# Side-chain swaps in a minibinder against a MarR family regulator

The target is a MarR family transcriptional regulator from Bifidobacterium, or possibly one domain of it: MTGSRSGQRQLSLDDVRDLIDACWTAKRITEALPELPKGMKPRHVHVIDAIWNLNHQAESPTPVARVSGISAFLGVTAPSITKLVNELAGKGLVVKHSSDIDGRAVTLSLTAAAEEIRELYVRQFHEHLRGVLSDVSAQDAATTVATLRAMHRLMGADRGRGMGHAGGRRLAGTRRNTDDG

The starting design is a 92-residue minibinder: DNQIERILEEEIKKLAKSNEWFKSVMVSRLRPVLEGDSNDEDVVRLFRSIAVIVFLDAGSSQEEIEEVLREFLKLSKEEKREILRRLLRFLQ

In silico complex, binder last:
Amino acid sequence: MTGSRSGQRQLSLDDVRDLIDACWTAKRITEALPELPKGMKPRHVHVIDAIWNLNHQAESPTPVARVSGISAFLGVTAPSITKLVNELAGKGLVVKHSSDIDGRAVTLSLTAAAEEIRELYVRQFHEHLRGVLSDVSAQDAATTVATLRAMHRLMGADRGRGMGHAGGRRLAGTRRNTDDG
Amino acid sequence: DNQIERILEEEIKKLAKSNEWFKSVMVSRLRPVLEGDSNDEDVVRLFRSIAVIVFLDAGSSQEEIEEVLREFLKLSKEEKREILRRLLRFLQ
């Protein structure tokens, strides 16, 4: 601990535990969708929604969603996303496109059928949740989102500084390369 | 044609009994479209939503779903609306 900022109490160990425990609850919430059509799983809906968001946030007139972008959006491994994308393509819900420029990049779009699934299980469901979550204030929601994003950013930065090297080996490796010369 | 409509009706009755979310949302979308002066595009979109979910739940292929949509598109405006009225009755 580098010490607290002026005028602000540091988190206790119990506070940290409570935040981490709440993340498990949050994970279960993302999986608590209304009953899906036979053979569909919550992860299929999450991938459909990710493709929709990636393509609608882009300024490009053509699809830009890729497995890597979906993986980053959902925090799920690329092999798992590839498997889900292939299942969705087999169901006629996702279309794969080859890049005309270099032929290496595969981009993804939704079929009209997948957009209807998103309408029912994401947009309409979220509209329903606005009513169900009546005891949750907009301020509390904003604070919760900000806190989760801060935790993700700060824990990611810590892993990048310390957990990725064995006893300073990466810094010593830079010195070793100059010694090889 | 008549066989596809009977299959759709059988499957929507089954789904309405087992899937309250589907039933609730589709009823809430069907009523305004049928009670108002909705354009043909809105009628077709709503039928697509219903058909996609029903036929995916039944295990139908993408080609079967597309065939149903193509047949629906050939209908007159009033015929399309009559099909939606019938579906609404089965959902309620």

The site comprises a target loop running from P34 to K38, a helical face from A113 to H128, and G92 at one edge. The binder meets it mainly with helices 2 and 3, placing W21 among largely nonpolar side chains and S49 beside the target's acidic E116. Every structure and outcome here comes from computation, and no affinity has been measured. Each step modifies the best design so far, called the incumbent, and is judged against it.

## 1. S49N

Predicted affinity for the target falls sharply after S49N. In binder helix 3, asparagine retains serine's hydrogen bond and packing with the target's E116, but the neighbouring binder residue R48 loses its contact there. The amide may disturb the local fit, although the contacts hardly explain so large a decline.

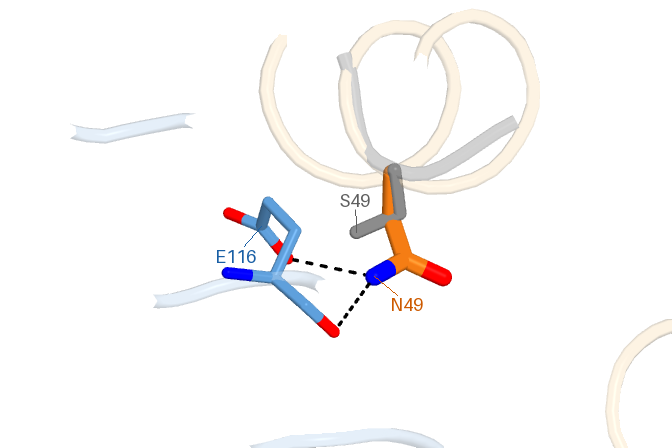
S49N beside target E116, with the old side chain gray, the new one orange and target residues blue, as in all the close-ups. Each close-up shows one of several predicted models, with close polar atoms joined by dashes; the text follows the consensus of the predictions, so the two can differ.

## 2. S49T

When S49T enters the binder, predicted affinity falls. Threonine still touches the target's E116 but no longer hydrogen bonds to it. Binder R29 gains a salt bridge to E116, while binder M26, R48 and L56 lose their packing on target L120, E116 and I117, respectively. The added methyl group appears to shift the interface unfavorably.

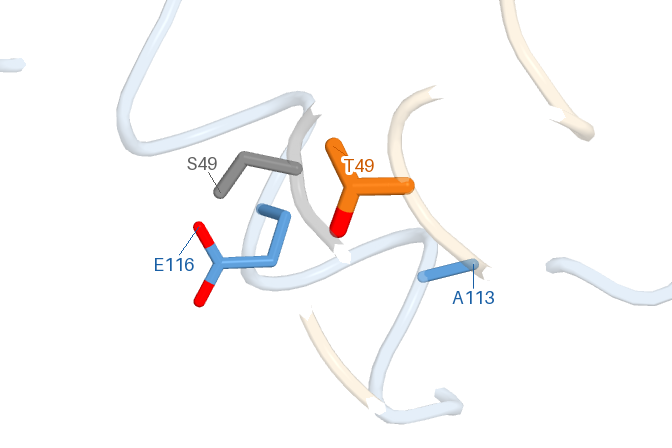
S49T with target A113 and E116.

## 3. V25I/D57E

The binder bearing V25I/D57E is predicted to underperform the incumbent by a wide margin. In helix 2, isoleucine covers target L120 and Q124 as valine did. In helix 3, glutamate keeps the hydrogen bond to the backbone of target K38, but rests against K38 instead of P37. These modest changes leave the size of the loss unexplained, and neither swap can be singled out.

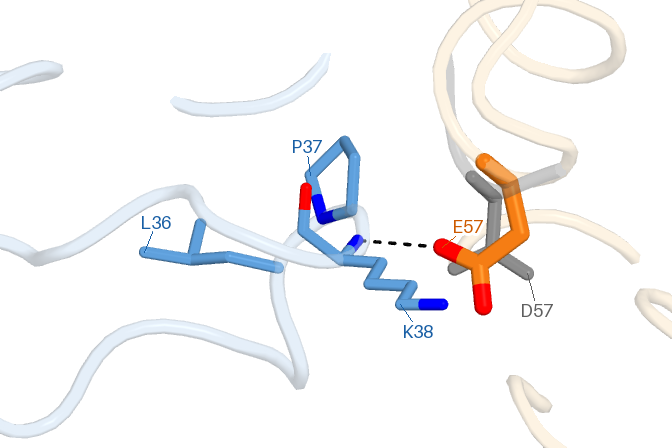
D57E with target L36, P37 and K38.

## 4. R45G/S49W

The R45G/S49W change severely hurts predicted binding. In the incumbent's helix 3, R45 grazes the target's E116 and S49 hydrogen bonds to it, whereas the variant cannot be placed reliably on the target. Glycine may weaken the helix, or the rigid tryptophan ring may crowd the interface.

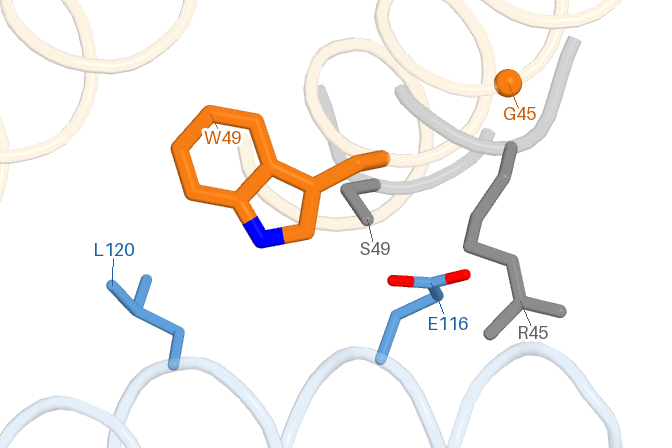
R45G/S49W with target E116 and L120.

## 5. N19P

In the modelled complex, N19P is a strongly affinity-reducing change. N19, in the binder loop before helix 2, lies against target E35 and hydrogen bonds to its backbone. With proline, no dependable binding arrangement emerges. Proline cannot donate a hydrogen bond and also constrains the backbone, and either property could unseat this loop.

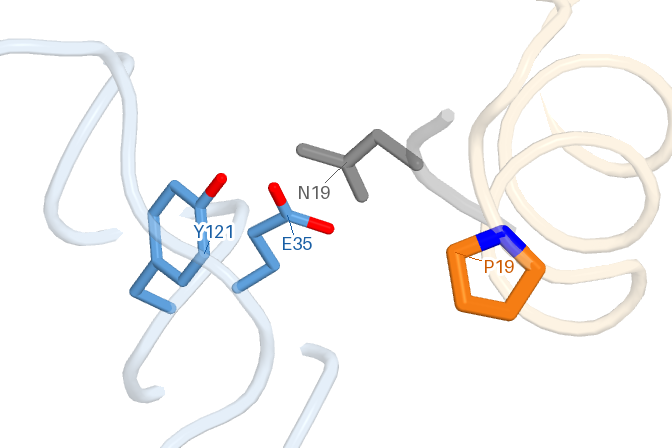
N19P with target E35 and Y121, the variant overlaid on the earlier design's pose.

## 6. D1M/V25S

In terms of predicted binding, D1M/V25S is neither a gain nor a loss. The binder's first residue makes no lasting target contact in either form. Serine 25 only brushes target L120 and Q124, which valine packed against, while binder R29 moves onto Q124. Nonpolar bulk at position 25 thus seems dispensable, but the starting design remains the incumbent.

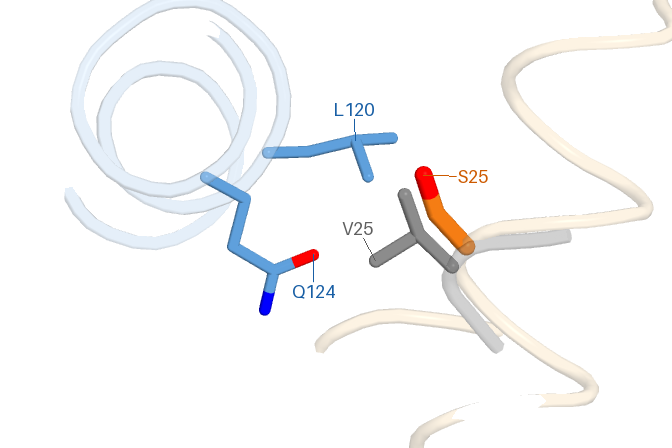
V25S with target L120 and Q124.

## 7. L56T

Computed affinity is reduced after L56T. Leucine in binder helix 3 packs against the target's I117, whereas threonine merely skims P37, K38 and M40. Binder R48 also loses target E116. A shorter, polar residue that branches close to the backbone probably fills this nonpolar space poorly.

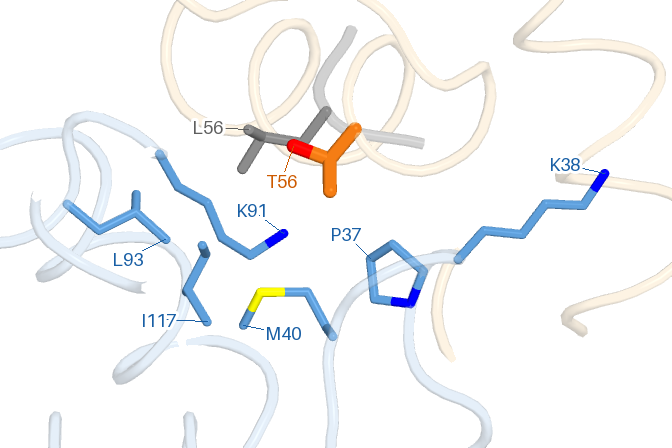
L56T with target P37, K38, M40, K91, L93 and I117.

## 8. W21Y/S49A

With W21Y/S49A in the binder, expected affinity drops. In helix 2, tryptophan touches target P34, L120, Y121, Q124, F125 and H128, and hydrogen bonds to the L120 backbone. Tyrosine keeps that bond and adds one to the F125 backbone, but gives up Y121, Q124 and H128. Alanine 49 touches target E116 without serine's hydrogen bond. Either the smaller ring or the missing hydroxyl could be responsible.

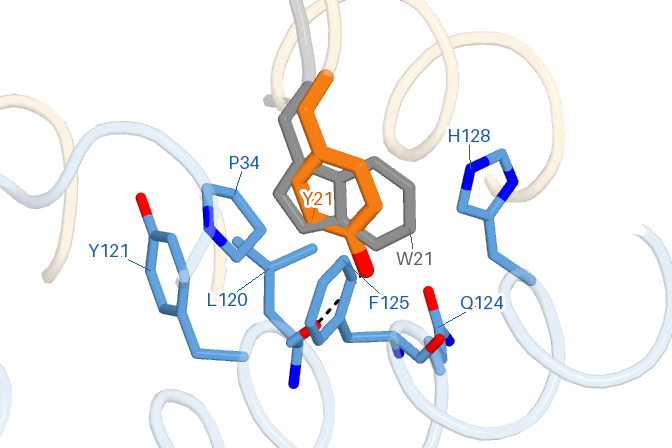
W21Y with target P34, L120, Y121, Q124, F125 and H128.

## 9. F22G/R48K

The binder carrying F22G/R48K is predicted to fall far short of the incumbent. Beforehand, F22 in helix 2 has only marginal contact with target L120, and R48 in helix 3 rests on target E116. Afterwards, the binder's position on the target is uncertain. Lysine preserves the charge, so damage to helix 2 from glycine is plausible, though arginine's shape may also matter.

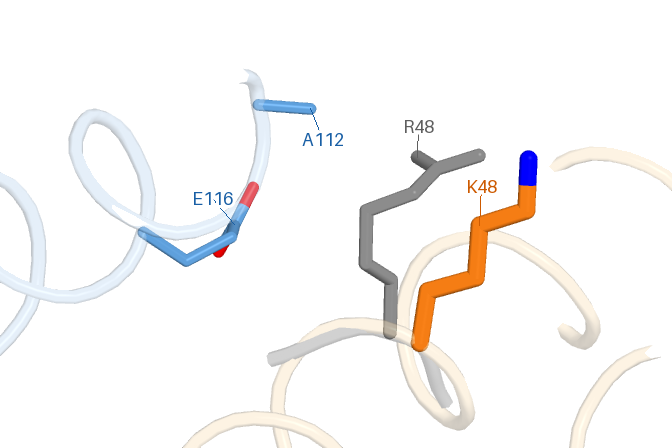
R48K with target A112 and E116.

## 10. S49G/Q62H

The S49G/Q62H change helps predicted binding and is carried forward. In binder helix 4, glutamine touched only target G92, while histidine also packs on K91 and hydrogen bonds to the G90 backbone. Glycine 49 all but leaves target E116, which now receives a salt bridge from binder R29 and packing from R45. Binder I53 and L56 loosen from target I117. The gain may come from the histidine's added grip, the rearrangement around E116, or both.

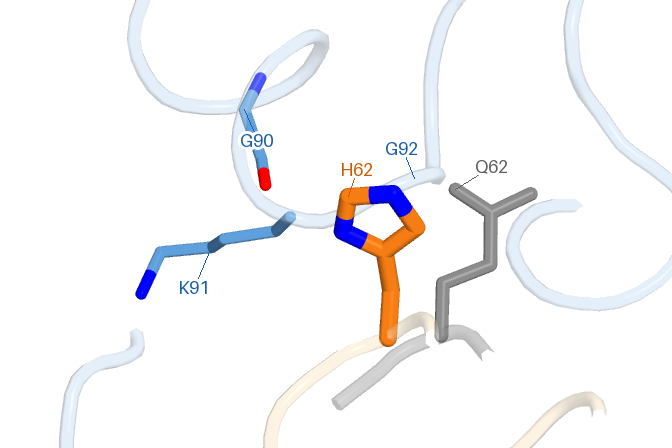
Q62H with target G90, K91 and G92.

## 11. R48G/L56V

For the modelled complex, R48G/L56V greatly reduces affinity. In the incumbent's helix 3, R48 lies across target A112 and A113, and L56 lightly touches P37, K38 and I117. The variant finds no convincing placement. Both swaps shorten side chains and introduce residues less suited to a helix, so fold and fit may suffer together.

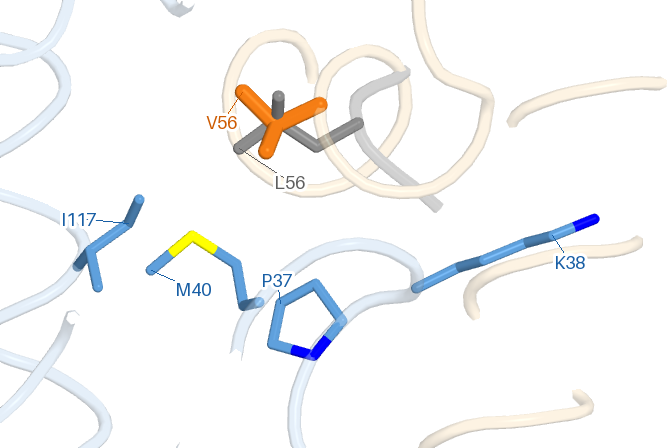
L56V with target P37, K38, M40 and I117.

## 12. S18V/N19Q

In predicted binding, S18V/N19Q is a large step backward. Valine, at the end of binder helix 1, loses serine's faint contact with target E35. Glutamine 19 keeps the hydrogen bond to the E35 backbone and reaches target P34, but binder W21 loses its bond to target L120 and its packing on Q124. The paired swaps may therefore act by displacing the nearby tryptophan.

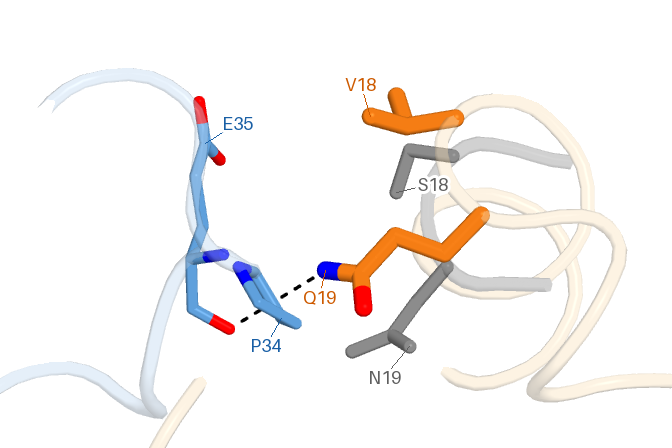
S18V/N19Q with target P34 and E35, the old binder overlaid on the new pose.

## 13. G36T/L56I

Predicted affinity declines after G36T/L56I. Binder loop position 36 has no persistent target contact before or after. Isoleucine 56 replaces leucine's light contacts with packing on target P37, G39, M40 and L93, yet binder W21 stops packing on target L120. The new contacts may come at the expense of fit elsewhere, or the loop may need glycine's flexibility.

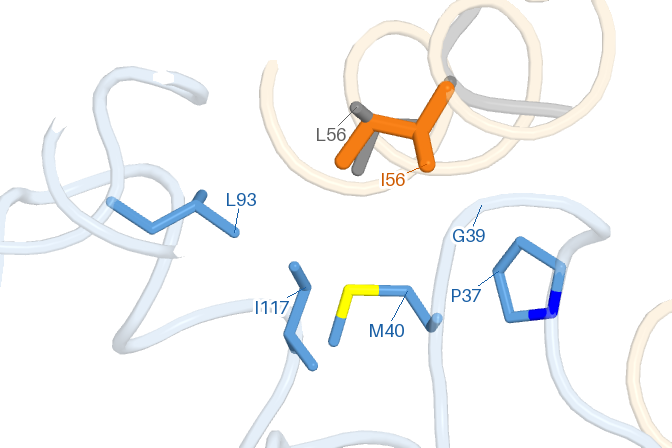
L56I with target P37, G39, M40, L93 and I117.

## 14. D57E

When D57E alone is introduced, computed affinity falls. Glutamate in binder helix 3 preserves the charge and the hydrogen bond to the target's K38 backbone, but loses the packing on P37, as in step 3. Aspartate's shorter reach apparently lets it bond to the loop while staying close to the proline.

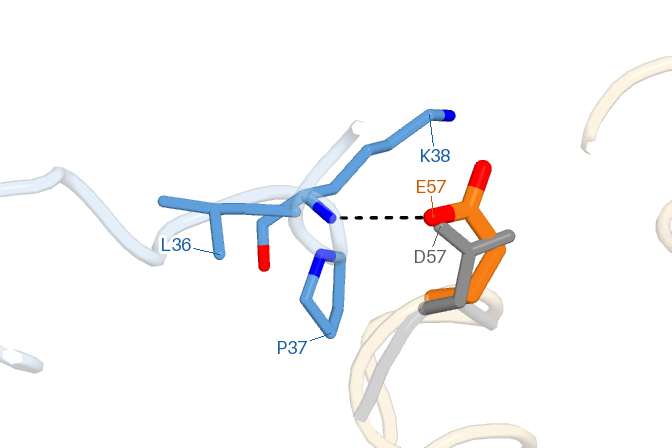
D57E with target L36, P37 and K38.

## 15. V25Q/I53V

The binder bearing V25Q/I53V is predicted to outperform the incumbent and replaces it. Glutamine 25 keeps contact with target L120 and adds a hydrogen bond to Q124, as does binder R29. In helix 3, valine 53 retains target P37 but releases L120, and binder L56 settles onto P37. A polar partner plausibly suits Q124, although the two swaps are not separated.

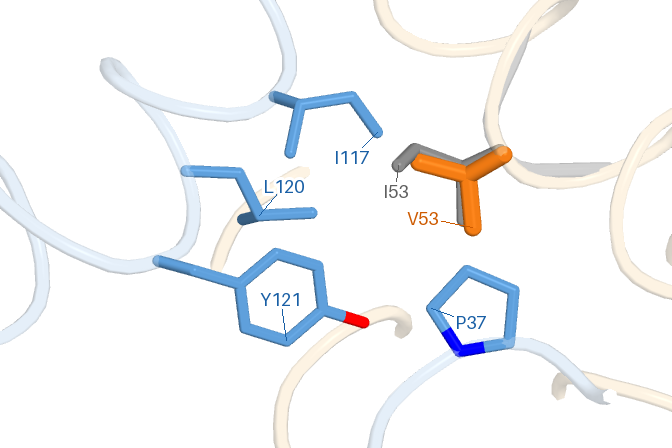
I53V with target P37, I117, L120 and Y121.

## 16. G49R

The G49R change helps predicted binding and is kept. Where glycine scarcely reached the target's E116, arginine forms a salt bridge with it, lies along E119 and L120, and hydrogen bonds to Q124. Binder R29 trades its E116 salt bridge and Q124 hydrogen bond for a salt bridge with target E127, despite coming near the like-charged R123. Binder L56 regains target I117. A long, flexible cation seems to supply reach and charge that the earlier residues at position 49 lacked.

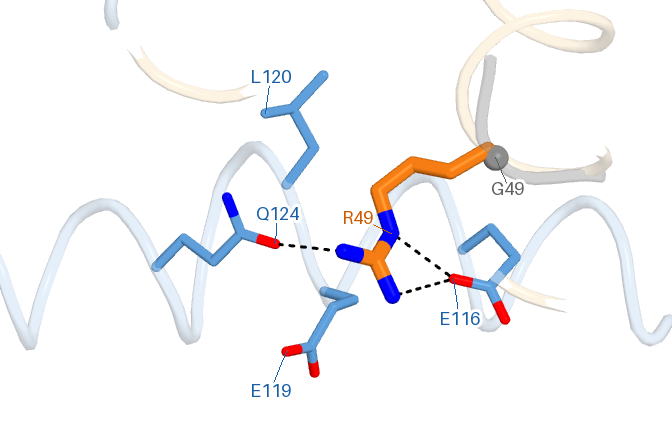
G49R with target E116, E119, L120 and Q124.

## What the target asks of a binder

The best design overall carries V25Q/S49R/I53V/Q62H. It is predicted to bind far better than the starting design, with a confidently modelled interface.

Its sequence is: DNQIERILEEEIKKLAKSNEWFKSQMVSRLRPVLEGDSNDEDVVRLFRRIAVVVFLDAGSSHEEIEEVLREFLKLSKEEKREILRRLLRFLQ

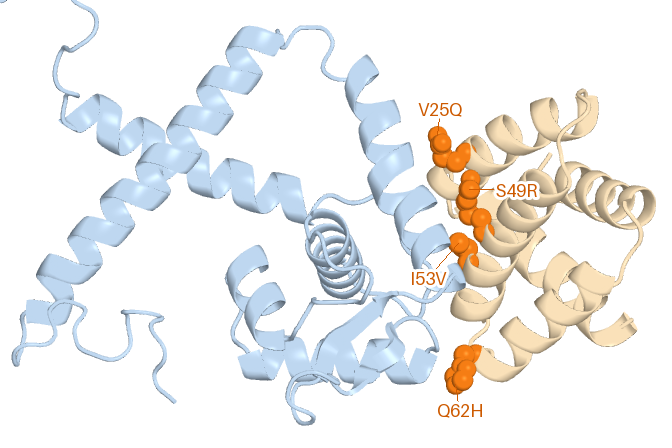
The whole final complex, with the target pale blue, the binder pale orange and side chains that differ from the start as orange spheres.

The predictions favor a broad aromatic residue, W21, in the hollow lined by target P34, L120, Y121 and F125. Around target E116 they favor arginines, with binder R45 and R49 forming salt bridges and R48 packing alongside, while R29 pairs with target E127. Along the target's P34 to K38 loop, they favor the short backbone-bonding residues N19 and D57, with L56 spanning target P37, M40 and I117. Binder Q25 at target Q124, V53 at P37 and H62 at K91 and G92 complete the interface, though each is supported only as part of a pair.

The predictions disfavor proline at binder position 19, glutamate at 57, and asparagine or threonine at 49. Every variant with a β-branched residue at 56, or with glycine at 22, 45 or 48, also fares worse, although only L56T is tested alone. Even swaps that preserve charge or hydrogen bonding can lower predicted affinity here, which suggests that side-chain length and shape need as much attention as chemistry.